Biochemist: A tyrosine on a strand of the target stands out at this site, offering a binder both its ring and its backbone. The target is a pyridoxamine 5'-phosphate oxidase N-terminal domain-containing protein from Negativicutes.

Its sequence is: MFSPQITAILKKQLFFLGTTCEGTPRVRPMRPFVDSEGNIWLISYKGTEKNKEIELNNKVELCTVDNNDVLRLQGFLLQEKDIRLEEIKDIRQQIFDNLPNVKDIFKDASDANMVVYKLSVSNVIFRSLDNADISELHFKL

The starting minibinder, 76 residues long, is: SREFLRAALRPLQFIFSFLDTMRLGPGDPEFDRLIREYVDVARRGPEAEEELEAAKKRIIRFQKEKVDEANAAENQ

Structure prediction before any mutation:
Amino acid sequence: MFSPQITAILKKQLFFLGTTCEGTPRVRPMRPFVDSEGNIWLISYKGTEKNKEIELNNKVELCTVDNNDVLRLQGFLLQEKDIRLEEIKDIRQQIFDNLPNVKDIFKDASDANMVVYKLSVSNVIFRSLDNADISELHFKL
Amino acid sequence: SREFLRAALRPLQFIFSFLDTMRLGPGDPEFDRLIREYVDVARRGPEAEEELEAAKKRIIRFQKEKVDEANAAENQ
């Protein structure tokens, strides 16, 4: 489970998701969803470029800036087929009920066009410049 | 006001996050028109909120149709 500070950033900020496409980096906006256990979930409309890129290479990075704080999360995305059925059904409902603007795009929590990924975090890089000699924090999960 | 305009642009950022449209080609003039219409409505202020929602829905519909069309063409 992440610190309260990092959790607040995850719940508040729009992130940018980096993927690769045959060795070429691609980046787009990404709003993560954080569940009560601190797991990080990403969603996509089916058939988008990021959806297809992740299917071919699931190694990703999320980055955001919040004032003078920089947060990077490195890891890989697990697809729904690799997640326990009861967990995925529950999280799809939580996302549909709570993630801003998701109801504008998807019909319901079981909408087949809503593709859900679980982020398996390998490394967290957090840098805060607000208060003195801030070093990067690195930890492996 | 400027604050209202900023608040009105936030939903578009989230929608673009979900609907990372695969390809619109070199500048789609209809998409650009829909965005311009949304911004024009937003500039009128909060009294135009119903029109703003309608403009948002047109953008979402357009983007979904482009994704679905691209996927259908790949299956041809």

How do the two meet?

Structural biologist: Every structure and effect on binding here comes from computation, with no experiment behind it. That tyrosine is target Y45. Binder F18, in the first helix, makes a backbone-to-backbone hydrogen bond with it and rests against target I43, L99 and I105. Binder D20, in the following loop, pairs with target R28. The binder's third helix runs past target D104, I105, Y45, G47 and K52. Each new design is compared with the best so far, which we call the reference.

Biochemist: What does D20H/E74D do?

Structural biologist: It ranks far worse. In the reference, binder D20 forms a salt bridge with target R28 and a hydrogen bond to the backbone of target K50, while binder E74 pairs with target K52. The variant cannot be placed reliably, so its contacts are unknown. Losing the negative charge beside target R28 is a plausible cause, but the replacements are not separated.

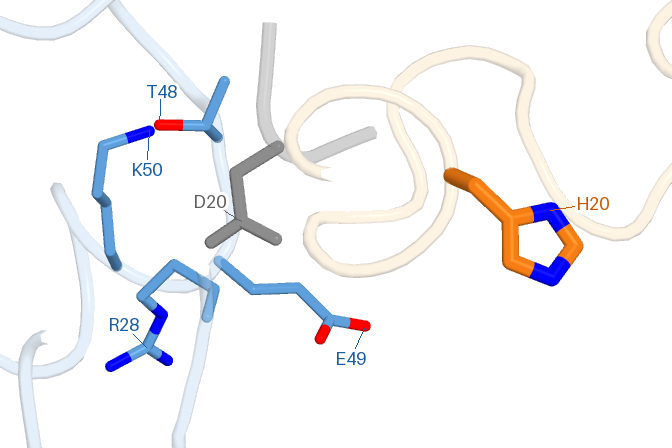
Binder D20H, overlaid on the reference pose near target R28, T48, E49 and K50, with the old side chain gray, the new one orange and target residues blue. These views use one predicted model apiece and draw its polar contacts as dashes; the text goes by what most predictions agree on, which may be fewer bonds.

Biochemist: And V67L/E74D?

Structural biologist: The pair is predicted to be harmless, and the reference stays. Leucine keeps the valine's contacts with target Y45 and G47 and also reaches T48. The shorter binder D74 still forms a salt bridge with target K52, which suggests that D20H is the main trouble in the previous design.

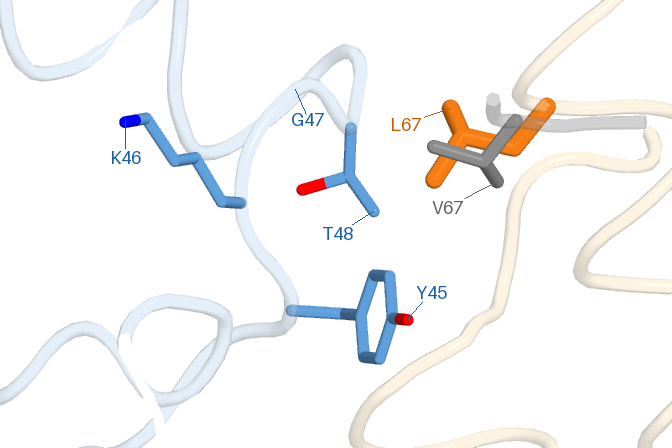
Binder V67L beside target Y45, K46, G47 and T48.

Biochemist: How does M22I fare?

Structural biologist: It ranks about the same and is not kept. Neither methionine nor isoleucine makes a lasting contact with the target from this loop position, so there is little for the replacement to disturb.

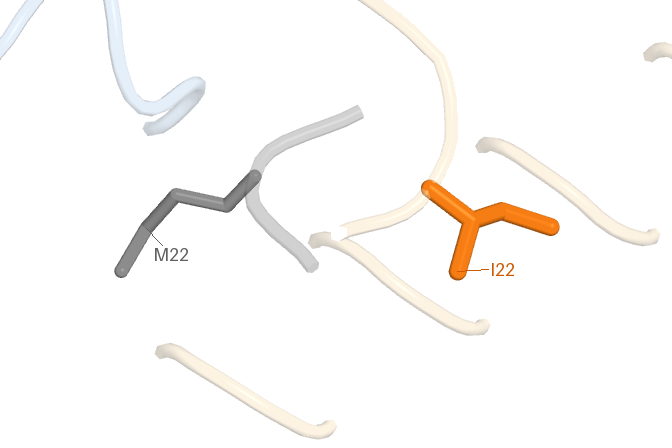
Binder M22I, with the old binder overlaid on the new pose and no target residue near enough to draw.

Biochemist: What about P11S/F14I?

Structural biologist: This is a far better predicted binder, and it becomes the reference. In the binder's first helix, P11 only grazes target N101, whereas serine hydrogen-bonds to it. Isoleucine gives up the phenylalanine's contact with target L14 but keeps R31, P100 and N101. Binder I15 now reaches target N101 too, and binder F18 adds target R31 and V102. The helix may be seating more closely, though neither replacement can take the credit alone.

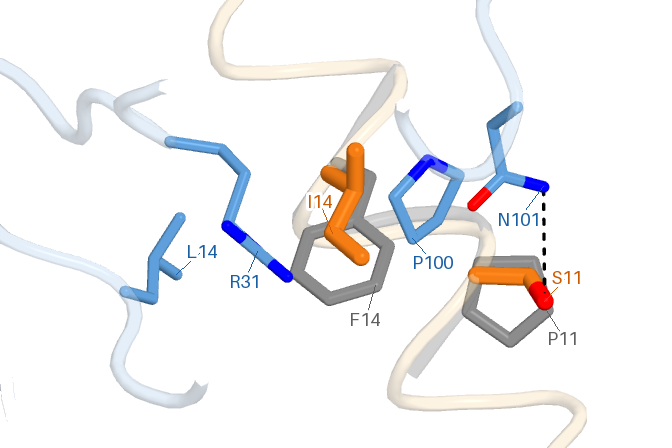
Binder P11S/F14I with target L14, R31, P100 and N101.

Biochemist: With those in place, what comes of I15V/S17D?

Structural biologist: The predicted effect is negative. The shorter valine still touches target I105 but no longer N101. Aspartate keeps the serine's contact with target P29 and loses M30. Either reduced packing or the cost of putting a charge against a nonpolar patch could be responsible.

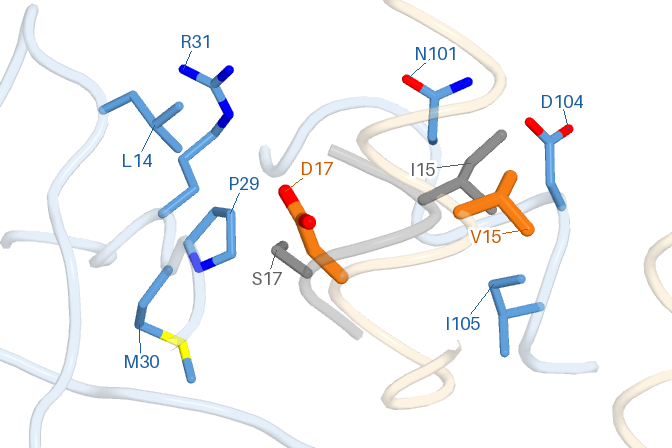
Binder I15V/S17D near target P29, M30, N101 and I105.

Biochemist: And S17Y by itself?

Structural biologist: That ranks worse than the reference. Tyrosine reaches target L14 and keeps P29, but loses M30. Nearby, binder I14 leaves target R31 and binder I15 leaves target N101. I infer that making room for the ring disturbs the neighbouring contacts along the helix.

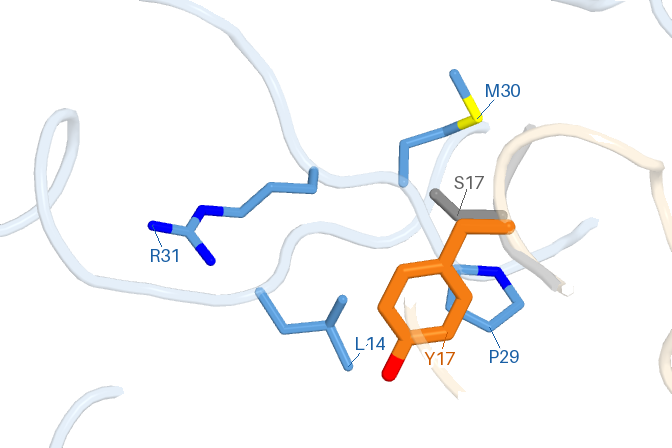
Binder S17Y with target L14, P29, M30 and R31.

Biochemist: What happens with I14F/E69A?

Structural biologist: It is predicted to diminish binding. The restored phenylalanine touches target L14 again, but binder I15 loses target N101 and binder F18 loses target R31. Binder position 69, in the third helix, has no persistent target contact before or after. That makes I14F the likelier cause, although an indirect effect of E69A remains possible.

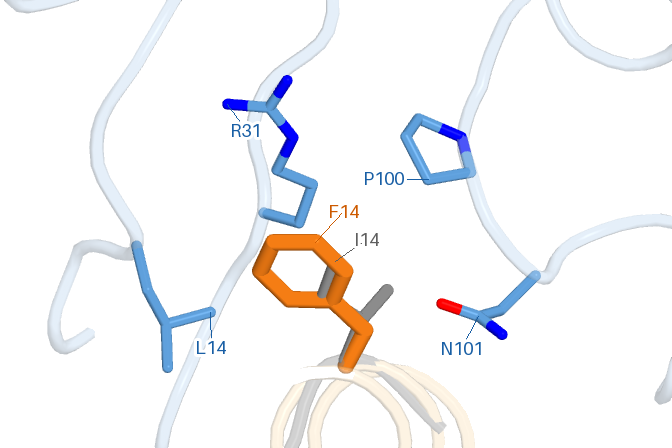
Binder I14F among target L14, R31, P100 and N101.

Biochemist: How does L19T/K56R compare?

Structural biologist: The predicted effect is neutral, so the reference stands. Binder L19 lies against target Y45 and I105, which threonine only brushes. Arginine at binder position 56 still touches target D104 but lacks the lysine's salt bridge. An unfavourable approach between binder E53 and target D104, both negative, also disappears and may offset those losses.

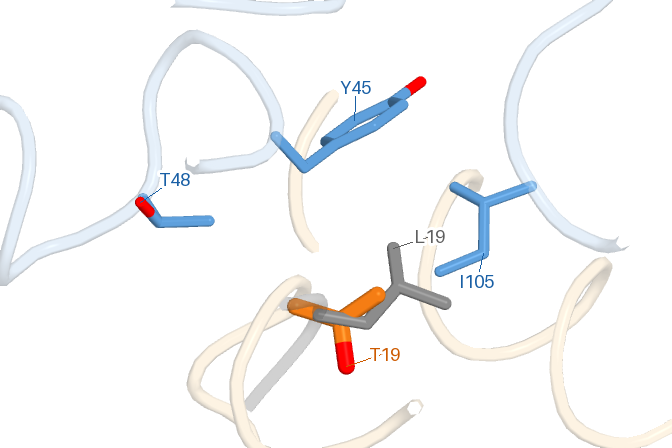
Binder L19T near target Y45, T48 and I105.

Biochemist: What does I60Y do in the third helix?

Structural biologist: It makes a much poorer predicted binder. Isoleucine rests against target D104; tyrosine touches D104 and I105 and hydrogen-bonds to the D104 backbone. Those contacts alone do not explain the drop. However, binder K56 loses its packing against target D104, and binder F18 loses target R31, so the bulky ring may shift the wider fit.

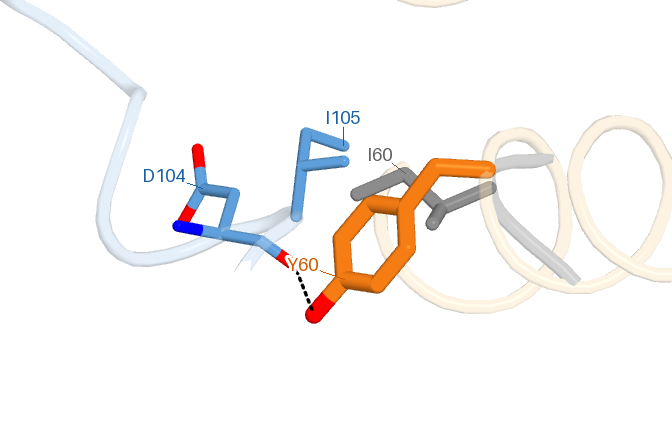
Binder I60Y beside target D104 and I105.

Biochemist: And I14Y/L19S?

Structural biologist: The pair is predicted to be harmful. Tyrosine adds a contact with target L14 and a hydrogen bond to target R31, but binder I15 loses target N101, as it does with phenylalanine at binder position 14. Serine gives up the leucine's packing against target Y45 and I105. Either replacement could contribute, and the new hydrogen bond is not enough to compensate.

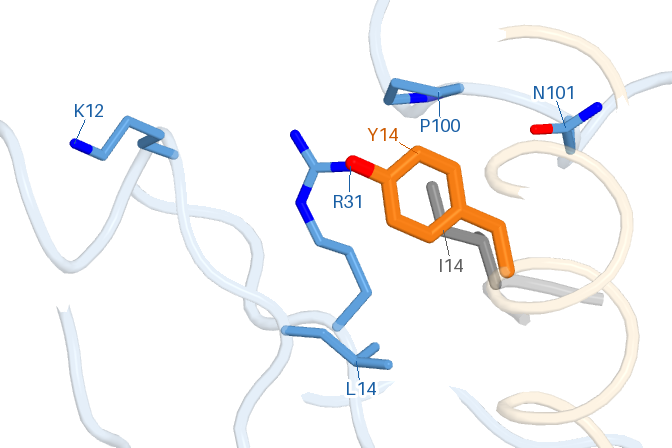
Binder I14Y with target K12, L14, R31, P100 and N101.

Biochemist: What is the effect of S17G?

Structural biologist: It is predicted to boost binding greatly, and this design becomes the reference. Glycine gives up the serine's contacts with target P29 and M30 while keeping the backbone hydrogen bond to target K50. Binder F18 now reaches target M30, and binder R10 lies against target L14. Glycine usually costs a helix some stability, but here removing the side chain may let the binder settle closer to the target strand.

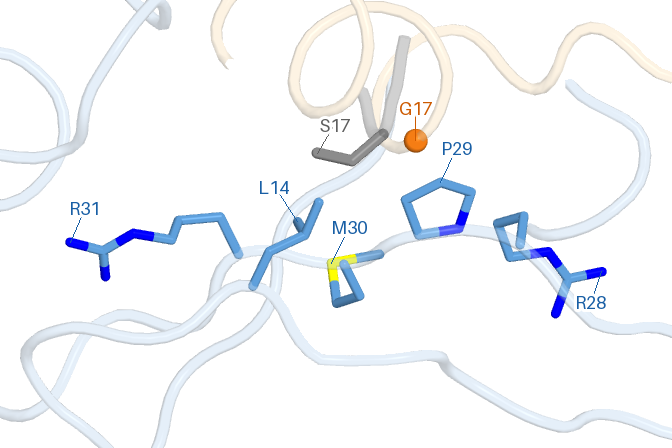
Binder S17G facing target L14, R28, P29, M30 and R31.

Biochemist: From there, how does I60M do?

Structural biologist: It ranks worse. Methionine touches target D104 and I105, just as isoleucine does in this reference, so the contacts do not explain the result. A compact, branched side chain may simply fit here better than a long, flexible one.

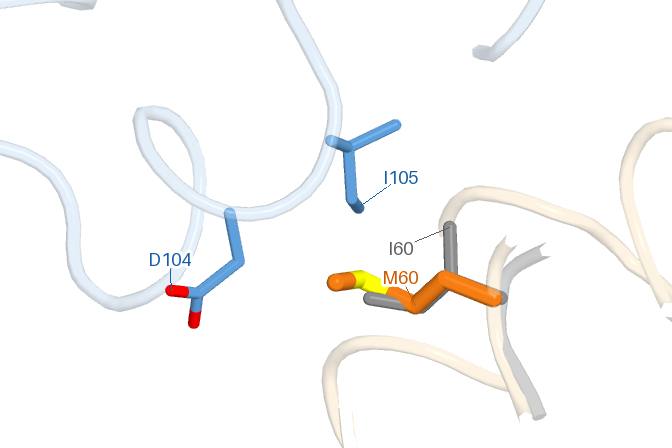
Binder I60M next to target D104 and I105.

Biochemist: What about M22W?

Structural biologist: Predicted binding is essentially unchanged, and methionine stays. From the binder loop, tryptophan lies against target E49, which methionine hardly reaches. Extra contact with that charged residue seems to be worth little.

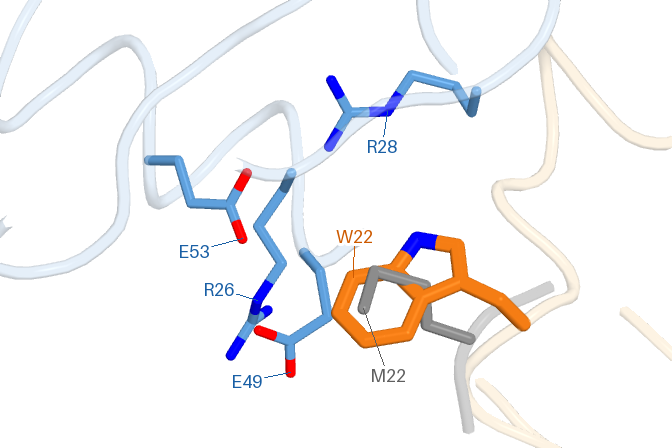
Binder M22W near target R26, R28, E49 and E53.

Biochemist: How does G17A/E74D turn out?

Structural biologist: The predicted effect is strongly negative. Alanine touches target P29, but the backbone hydrogen bond to target K50 is gone. Binder F18 also loses target M30, and binder R10 loses target L14. Since binder D74 preserves the salt bridge with target K52, suspicion falls on the alanine.

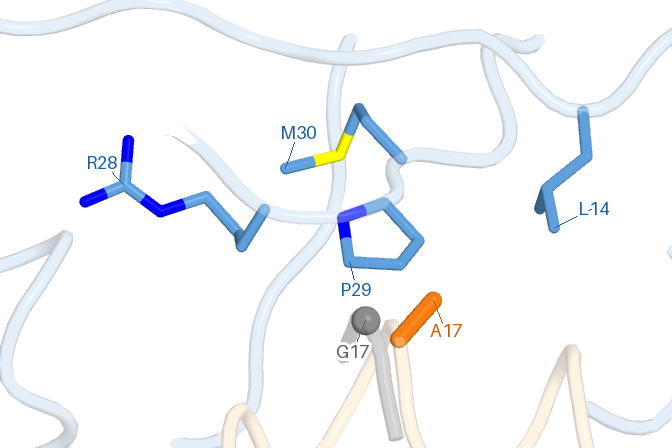
Binder G17A with target L14, R28, P29 and M30.

Biochemist: And F18M/I60Y?

Structural biologist: That design ranks far worse. Methionine retains the backbone hydrogen bonds to target Y45 and K50 and the contact with I43, and adds contacts with target S44 and N101. It loses the ring's packing against target M30, R31, L99, V102 and I105. Tyrosine again hydrogen-bonds to the backbone of target D104. A less well filled hydrophobic pocket looks costly, but I60Y is very unfavourable alone in an earlier design, so the share due to F18M is unknown.

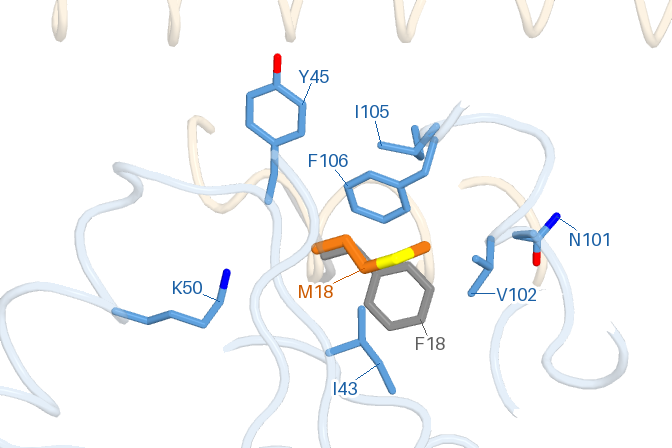
Binder F18M among target I43, Y45, K50, N101, V102 and I105.

Biochemist: What does G17A do alone?

Structural biologist: It is predicted to diminish binding sharply. Alanine touches target P29, and this time the backbone hydrogen bond to target K50 survives. Yet binder F18 again loses target M30, and binder R10 again loses target L14. A methyl group is enough for a large loss without E74D, probably because it holds the helix away from the target.

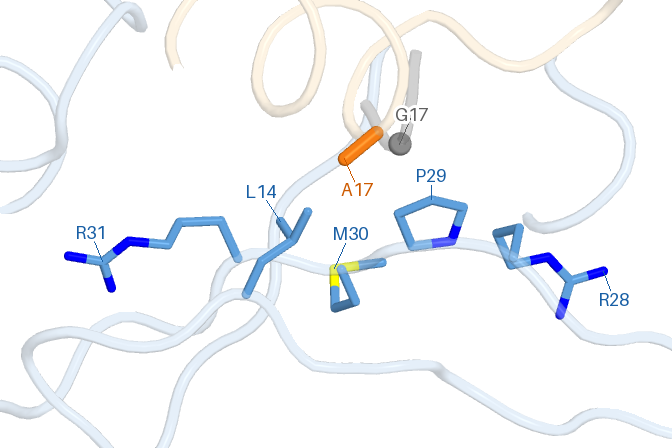
Binder G17A beside target L14, R28, P29, M30 and R31.

Biochemist: Which design is best overall?

Structural biologist: The one carrying P11S/F14I/S17G. It ranks far better than the start, and its interface is predicted with confidence.

Its sequence is: SREFLRAALRSLQIIFGFLDTMRLGPGDPEFDRLIREYVDVARRGPEAEEELEAAKKRIIRFQKEKVDEANAAENQ

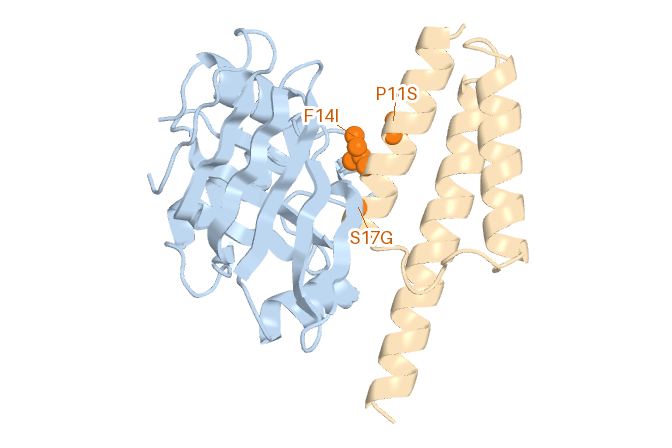
The whole final complex, with the target pale blue, the binder pale orange and the side chains that differ from the start as orange spheres.

Biochemist: So what does this target want from a binder?

Structural biologist: The predictions favour a first helix that sits close to the target, with binder F18 in the pocket around target M30, I43, L99, V102 and I105, and its backbone bonded to target Y45 and K50. The clearest preference is for glycine at binder position 17, where serine and alanine both rank far below it. Binder S11, bonded to target N101, and the branched binder I14 are favoured as a pair, while designs returning an aromatic ring to position 14 rank worse.

In the binder's loop, D20 against target T48 and K50 looks worth keeping, though that evidence is indirect. In its third helix, position 60 favours isoleucine over methionine and especially tyrosine, beside target D104 and I105. Binder K64 and N71 also hydrogen-bond to the target but are never varied. Binder position 22 is tolerant, and V67L/E74D and L19T/K56R are neutral as pairs. Above all, the predictions argue against adding bulk at binder positions 14, 17 and 60, where a new local contact often comes with the loss of others nearby.